User: The target is a DUF4258 domain-containing protein from Hydrogenophilales.

Target sequence: MIGRDMAKSSKKQIEQQIRERALNTANILLTDHARKRMRERRITLAVVYDVLRKGILVREPEPGLRHEALECRMERYVEGRDIAVVVAFEMDTTGLPVITVMDI

Starting nanobody, numbered sequentially like the target: QVQLQESGGGLVQAGGSLRLSCAASGRTFGLSQMAWFRQTPGKEREFVAAISMGSGNTLYADSVKGRLTISRGNAKNTVSLQMNVLKPDDTAVYYCAAFVRRDPLILMYWGQGTQVTVSS

The two are predicted to dock like this:
């Protein structure tokens, strides 16, 4: 699907794919590190789902240090907090491993 | 282990073109995506483009979209980056990366990089 609308950025395409995948909770795979960060920052699973389903991708994908994947940071203002959720992204799969979460 | 070999870098005048290539070899079972990153001294590696080795779907950084094109090469496990209308800001070391699925991990391998220098 090369060249699908040259005006639409790849970040918007990735953002939409993450939102679509996150509608199915079976695709959202929490790593141990992400679970620890959720506890430390008091970020609930409901907030993680909301950020992945309705958030935006502002930054370009980055190489992941720990999991060695393309990492994508979804961001959303939720319940008075600016929250980011980082997922590992692959184009041909539906899984969304959650690498970490944070207050921005 | 997966080894990556980049080629095609060099010196080119602004407005010119270059084509970079990268071939992955070794234990390539599970190779799912290949990508190009670039780096200037003192900065972190910057995403340029990625391609799925299965579907051929592509992703581009906004800064290069429309000028740089990633494609799968004719040889197996090979990708190229066609770079057109080059600008001095495109000067960097370009690194090929390969993403290999080894469940539950995705392993990333890097090439040694190839220098692209765009003179004004």
């Amino acid at each position: 699907m090369i060249g699908r609308d040259m005006a639409k950025s790849s970040k918007k395409q990735i953002e939409q794919q993450i939102r679509e995948r996150a509608l199915n909770t079976a695709n959202i795979l929490l790593t141990d590190h992400a679970r620890k960060r959720m506890r430390e920052r008091r970020i609930t699973l409901a907030v993680v789902y909301d950020v992945l389903r309705k958030g935006i991708l502002v930054r370009e994908p980055e190489p992941g240090l720990r999991h060695e994947a393309l990492e994508c940071r979804m961001e959303r203002y939720v319940e008075g907090r600016d929250i980011a959720v980082v997922v590992a992204f692959e184009m041909d799969t539906t899984g969304l491993p959650v690498i970490t979460v944070m207050d921005i | 282990q997966v080894q990556l070999q980049e080629s095609g870098g060099g010196l080119v005048q602004a407005g010119g073109s270059l084509r970079l290539s990268c071939a992955a070899s070794g234990r390539t079972f599970g190779l799912s995506q290949m990508a190009w990153f670039r780096q200037t001294p003192g900065k972190e590696r910057e995403f340029v483009a990625a391609i799925s080795m299965g579907s051929g779907n592509t992703l581009y950084a906004d800064s290069v979209k429309g000028r740089l094109t990633i494609s799968r090469g004719n040889a197996k496990n090979t990708v190229s980056l066609q770079m057109n209308v080059l600008k001095p800001d495109d000067t960097a070391v370009y690194y090929c990366a390969a993403f290999v699925r080894r469940d539950p991990l995705i392993l990333m391998y890097w090439g040694q990089g190839t220098q692209v220098t765009v003179s004004s």

Reply: All structures and outcomes here are computed, and none has been tested by experiment.

User: Characterise the predicted binding outcome of S55T.

Reply: Impaired binding is predicted, so the starting design remains the current lead. Binder Ser55, in CDR2, hydrogen-bonds to the target's Asp92 through both side chain and backbone. Threonine keeps the side-chain bond and adds packing, but loses the backbone bond, perhaps because its branched shape shifts the loop.

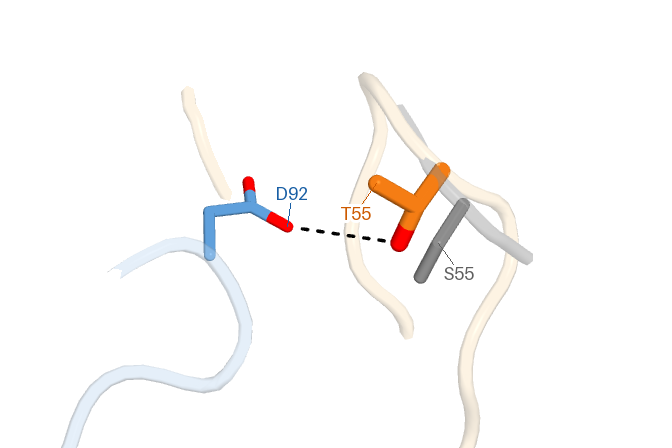
S55T beside target Asp92, with the old side chain gray, the new one orange and target residues blue. Here and below, any dashes link polar atoms that lie close in one sampled model; some don't hold up in repeat predictions, and the text doesn't count them.

User: Classify the modelled effect of R101Y+L107A on affinity: enhancing, neutral or detrimental?

Reply: Strongly detrimental, with no reliable pose predicted. In CDR3, binder Arg101 forms a salt bridge with target Glu90, while binder Leu107 makes no lasting contact. Losing the positive charge is a plausible cause, though the edits are not separated.

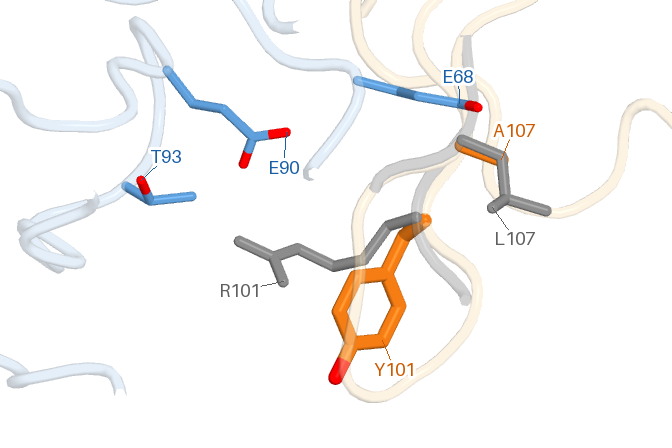
R101Y+L107A overlaid on the lead's pose, with target Glu68, Glu90 and Thr93.

User: Tell me plainly whether S52F is expected to help or harm binding.

Reply: It harms predicted binding badly, leaving no convincing complex. The binder's Ser52, in CDR2, rests against target Met91 and hydrogen-bonds to target Asp92. Phenylalanine cannot make that bond and is probably too bulky for the space.

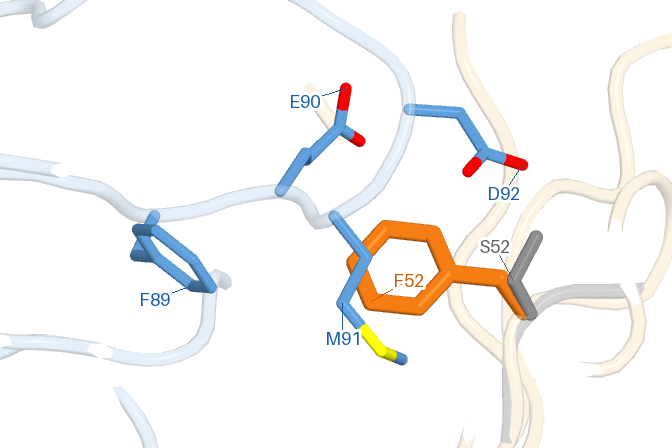
S52F overlaid on the lead's pose, with target Phe89, Glu90, Met91 and Asp92.

User: Is S32G+N57G likely to strengthen binding?

Reply: No, predicted binding is much weaker and the pose uncertain. Binder Ser32, in CDR1, only grazes target Glu90, and binder Asn57, in CDR2, only grazes target Met91 and Asp92. Such light contacts explain little, although added glycines may make the loops too flexible.

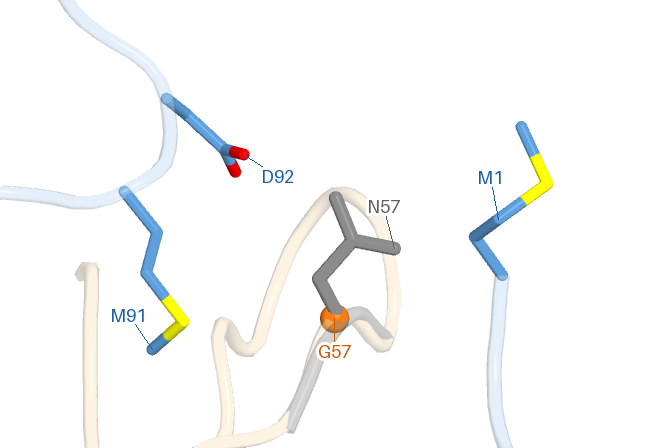
N57G overlaid on the lead's pose, with target Met1, Met91 and Asp92.

User: What binding outcome is predicted for M108L?

Reply: Impaired binding. Like the methionine it replaces, this CDR3 leucine sits against target Pro63 and Glu68, and it adds a backbone-to-backbone hydrogen bond with the latter. Elsewhere, binder Lys65 loses its bond to the backbone of target Lys8. That trade does not clearly explain the decline.

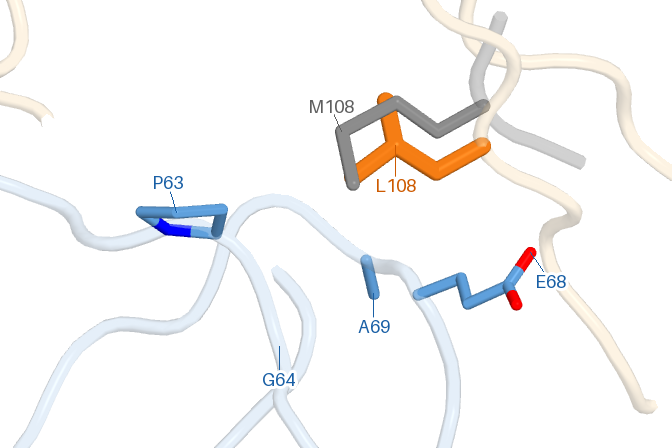
M108L with target Pro63, Gly64, Glu68 and Ala69.

User: Is the computed effect of A50N+L59S enhancing, neutral or detrimental?

Reply: Strongly detrimental, and the variant has no dependable pose. In CDR2, binder Ala50 brushes target Leu70 and Met91, while binder Leu59 lies against target Ser10, Ile14 and Met91. Both edits put polar groups beside a largely hydrophobic patch, so either could be responsible.

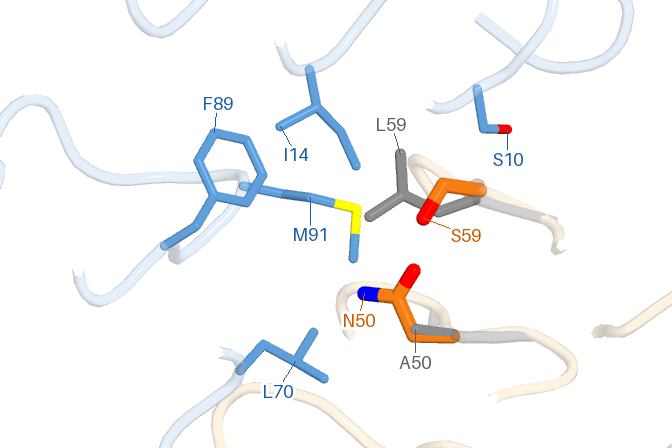
A50N+L59S overlaid on the lead's pose, with target Ser10, Ile14, Leu70, Phe89 and Met91.

User: Does S32N+R101E help or harm predicted binding?

Reply: It harms it greatly, and no trustworthy pose emerges. Binder Ser32 has only a marginal contact with target Glu90, but binder Arg101 pairs with its charge. Glutamate would turn that attraction into repulsion, although the asparagine may also contribute.

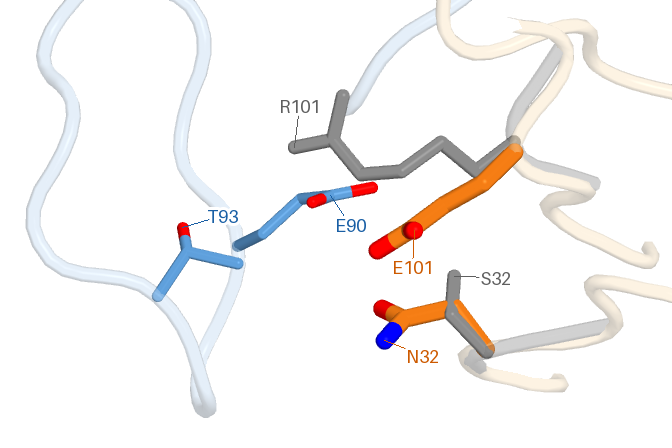
S32N+R101E overlaid on the lead's pose, with target Glu90 and Thr93.

User: Is S52W+R101Q likely to make binding stronger?

Reply: No, it is predicted to be far weaker, without a settled pose. The binder gives up both Ser52's hydrogen bond to target Asp92 and Arg101's salt bridge to target Glu90. Tryptophan probably crowds the site, and neutral glutamine cannot replace the charge.

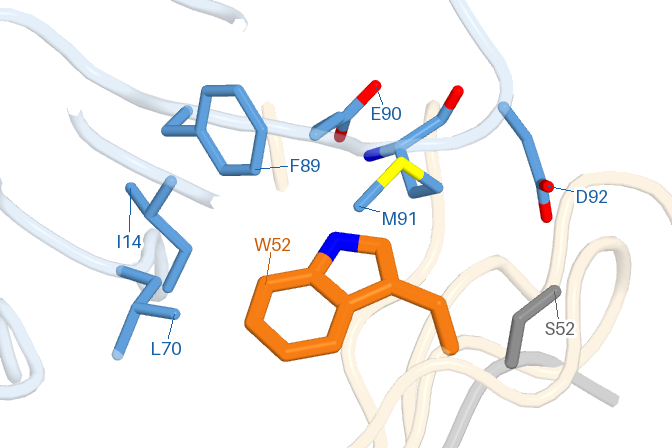
S52W with nearby target residues, including Phe89, Glu90, Met91 and Asp92.

User: Characterise the modelled outcome of S52W+L107F.

Reply: Severely impaired binding is predicted, again with no reliable pose. Binder Arg101 stays this time, and binder Leu107 has no stable contact to lose. Given the result for S52F alone, the likelier cause is the large ring replacing serine beside target Met91 and Asp92.

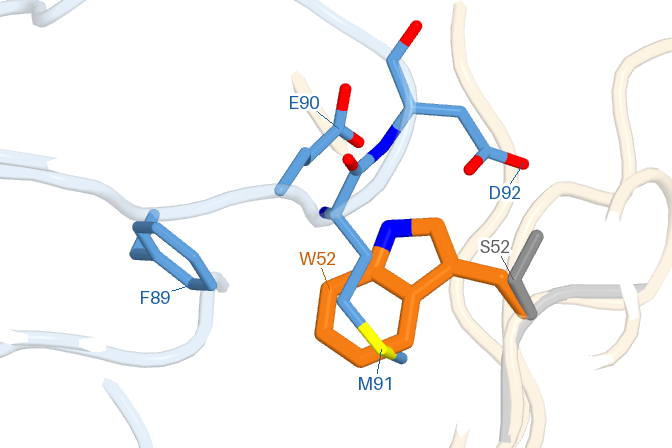
S52W overlaid on the lead's pose, with target Phe89, Glu90, Met91 and Asp92.

User: How would you classify the predicted effect of S55A+I106Y on affinity?

Reply: Enhancing, and this variant becomes the current lead. Binder Ala55 gives up the side-chain bond to target Asp92 but keeps the backbone one. In CDR3, binder Tyr106 retains isoleucine's packing against target Ala69 and Glu90, reaches target Ala88 and hydrogen-bonds to Glu90.

Nearby, binder Gln33 gains a bond to the backbone of target Phe89, binder Gly54 bonds through its backbone to target Asp92, and binder Asn57 settles against target Met91. A ring tipped with a hydroxyl seems suited to this partly nonpolar, partly acidic surface, but neither edit can take sole credit.

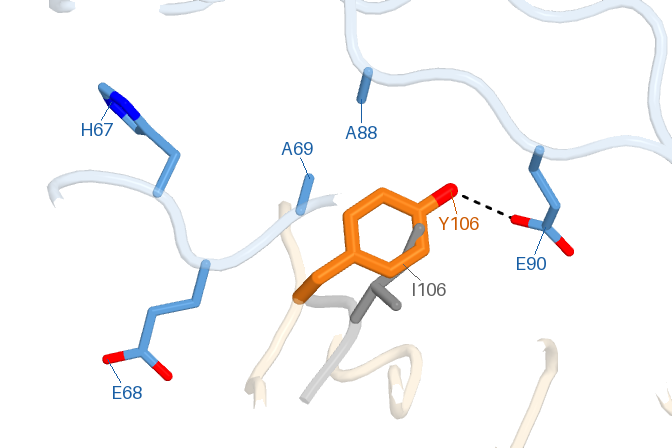
I106Y with target His67, Glu68, Ala69, Ala88 and Glu90.

User: Put plainly, should L107R help or harm binding?

Reply: It helps in the prediction, so L107R joins S55A+I106Y in the current lead. Both leucine and arginine at this CDR3 position only skim target Glu68, so the contacts do not explain the gain. Longer-range attraction to the acidic surface is possible, but no salt bridge appears.

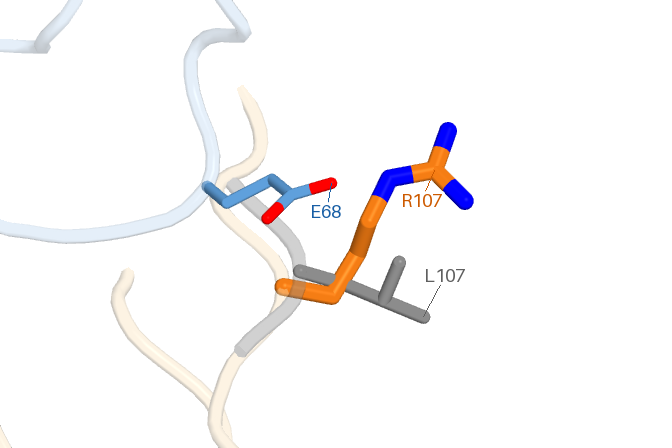
L107R beside target Glu68.

User: Is Q33H likely to strengthen binding?

Reply: No, predicted binding falls sharply and the pose becomes unreliable. Binder Gln33, in CDR1, lies against target Glu90 and Met91 and hydrogen-bonds to the backbones of target Phe89 and Met91. Its flexible amide can both donate and accept bonds, in a geometry that histidine's ring probably cannot match.

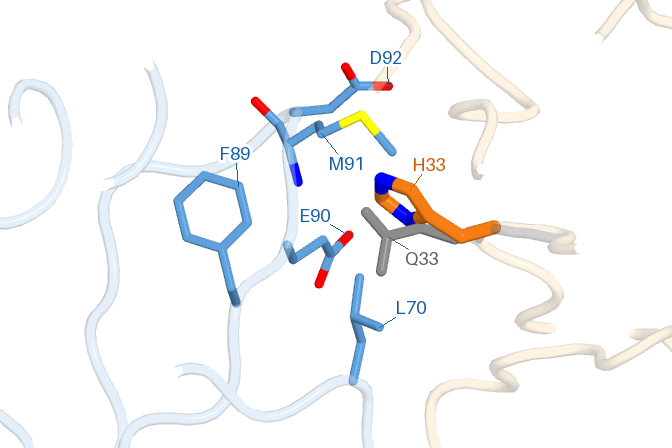
Q33H overlaid on the lead's pose, with target Leu70 and Phe89 through Asp92.

User: Describe the computed binding outcome of A55K+L105D.

Reply: Essentially unchanged, and the current lead stays. Binder Lys55 keeps the backbone bond to target Asp92 and adds packing against it. In CDR3, aspartate loses the contact that binder Leu105 makes with target Pro97. Both positions may be tolerant, or a gain may offset a loss.

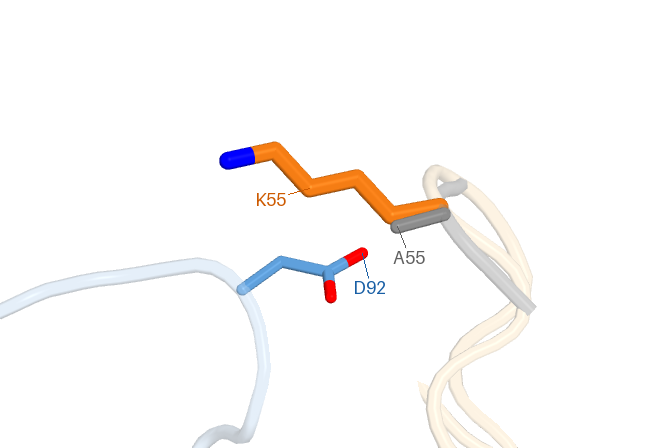
A55K beside target Asp92.

User: Classify A50V+G54N for predicted affinity: enhancing, neutral or detrimental?

Reply: Strongly detrimental. Binder Val50 presses against target Met91, where alanine makes only light contact, and position 54 in CDR2 just grazes target Asp92 either way. Binder Gln33 loses its packing on target Met91 and its bond to target Phe89, and binder Ala55 loses its bond to target Asp92.

New contacts from binder Ser32, Leu105 and Met108, to target Glu90, Ile99 and His67 respectively, do not compensate. Extra bulk or the loss of glycine's flexibility may displace CDR2.

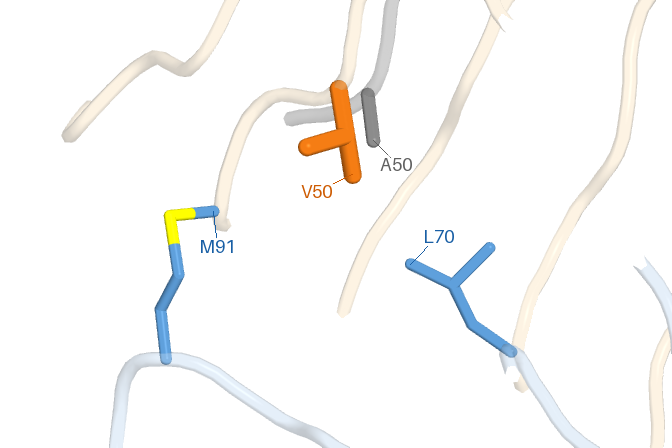
A50V with target Leu70 and Met91.

User: Tell me whether L59T is expected to help or harm binding.

Reply: It harms predicted binding severely, with no credible pose. In the current lead, binder Leu59 nestles among target Ser10, Ile14, Phe89 and Met91. Threonine is shorter and more polar, so it probably leaves this hydrophobic patch poorly filled, as serine would in the earlier pair.

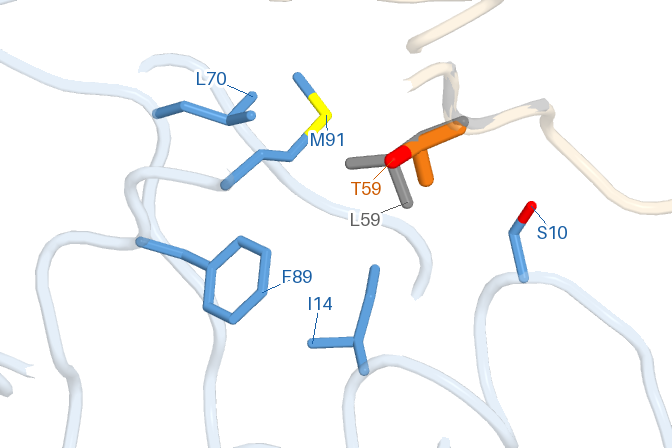
L59T overlaid on the lead's pose, with target Ser10, Ile14, Leu70, Phe89 and Met91.

User: Is L105D+Y106L likely to tighten binding?

Reply: No, it probably weakens it. Binder Asp105 again has no hold on target Pro97. Binder Leu106 keeps target Ala69 but loses tyrosine's contacts with target Ala88 and Glu90, including the hydrogen bond.

Binder Ser32 gains a bond to target Glu90, but the binder's Gln33 bond to target Phe89 and Asn57 packing on target Met91 disappear. Since L105D is tolerated alongside A55K, suspicion falls on losing tyrosine.

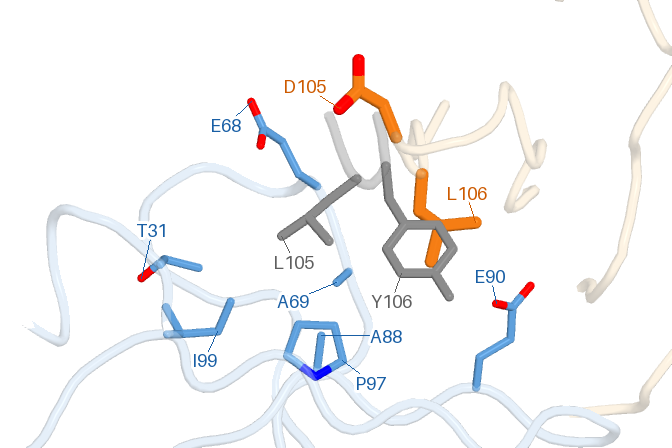
L105D+Y106L with nearby target residues, including Ala69, Ala88, Glu90 and Pro97.

User: Characterise the predicted outcome of Y106H.

Reply: Impaired binding is predicted. Histidine makes no persistent contact, whereas binder Tyr106 spans target Ala69, Ala88 and Glu90. The binder's Ser32, Gln33 and Asn57 contacts change just as in the previous variant. A smaller aromatic ring apparently lacks the necessary reach.

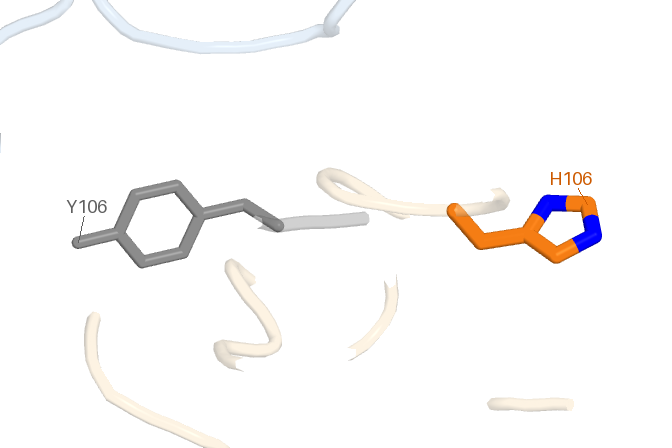
Y106H with the earlier binder overlaid on the new pose, and no target residue near enough to draw.

User: Is N57T+F99Y modelled as enhancing, neutral or detrimental to affinity?

Reply: Strongly detrimental. Binder Thr57 keeps target Met91 and reaches target Ile2, but loses asparagine's hydrogen bond to target Asp92. In CDR3, binder Tyr99 lies against target Ala69 and Leu70 as phenylalanine does.

Binder Tyr106 loses target Ala69, while binder Ser32 gains a bond to target Glu90. The missing Asp92 bond or an extra hydroxyl at a nonpolar spot could each be to blame.

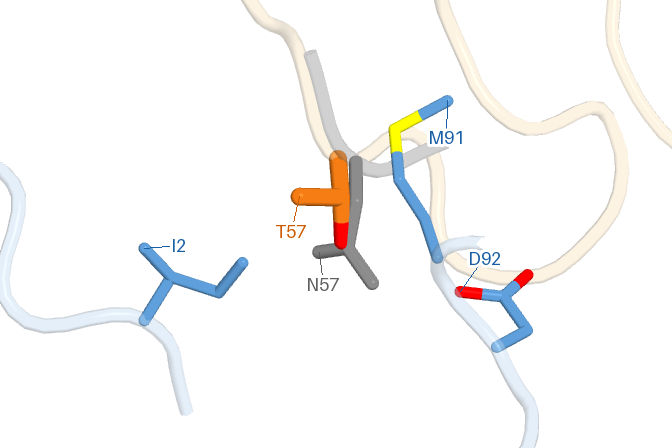
N57T with target Ile2, Met91 and Asp92.

User: Plainly, does Y106T help or harm in the prediction?

Reply: It harms predicted binding greatly. Binder Thr106 still touches and hydrogen-bonds to target Glu90, but loses target Ala69 and Ala88. Although binder Met108 picks up Ala69, the binder's Gln33 and Leu59 lose target Phe89, and its Asn57 loses packing on target Met91. A hydroxyl alone seems insufficient without tyrosine's broad ring.

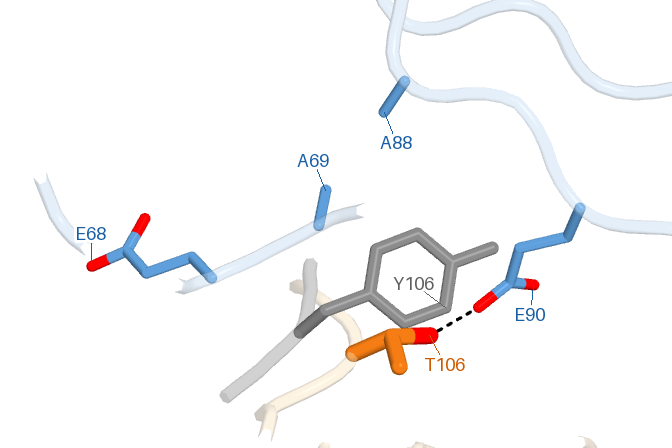
Y106T with target Glu68, Ala69, Ala88 and Glu90.

User: Which design is best overall?

Reply: The one carrying S55A+I106Y+L107R. Its predicted binding is far better than the starting design's, and its interface is modelled with confidence.

Final sequence: QVQLQESGGGLVQAGGSLRLSCAASGRTFGLSQMAWFRQTPGKEREFVAAISMGAGNTLYADSVKGRLTISRGNAKNTVSLQMNVLKPDDTAVYYCAAFVRRDPLYRMYWGQGTQVTVSS

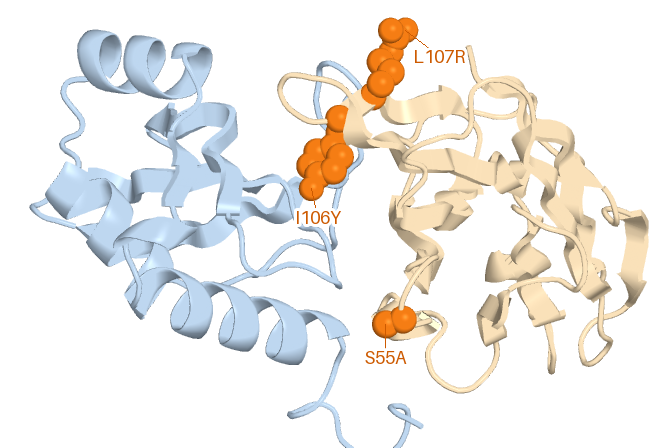
The whole final complex, with the target pale blue, the binder pale orange and the side chains changed from the start as orange spheres.

User: What does this target want from a binder?

Reply: The predictions favor a close fit around the target loop from Phe89 to Asp92. On the binder, that means glutamine at 33 to bond with the loop's backbone, a small serine at 52 and leucine at 59 to fill the hydrophobic patch. Tyrosine at 106 combines packing and hydrogen bonding, and outperforms histidine, threonine and, in a paired edit, leucine. Binder Arg101 and Asn57, facing target Glu90 and Asp92 respectively, look worth keeping, though neither is edited alone.

Arginine is favored over leucine at binder position 107, and methionine over leucine at 108, for unclear reasons. At 55, the backbone bond to target Asp92 seems to matter more than a hydroxyl. The binder's Phe37, Phe47, Phe99 and Trp110 supply further packing across target Pro61, Pro63, Ala69 and Leu70, and its Asp62 pairs with target Lys11, but these contributions are not tested individually.

The predictions argue against large rings at binder position 52, histidine at 33, threonine at 55, short polar residues at 59, smaller side chains at 106 and, less certainly, removing the positive charge at 101.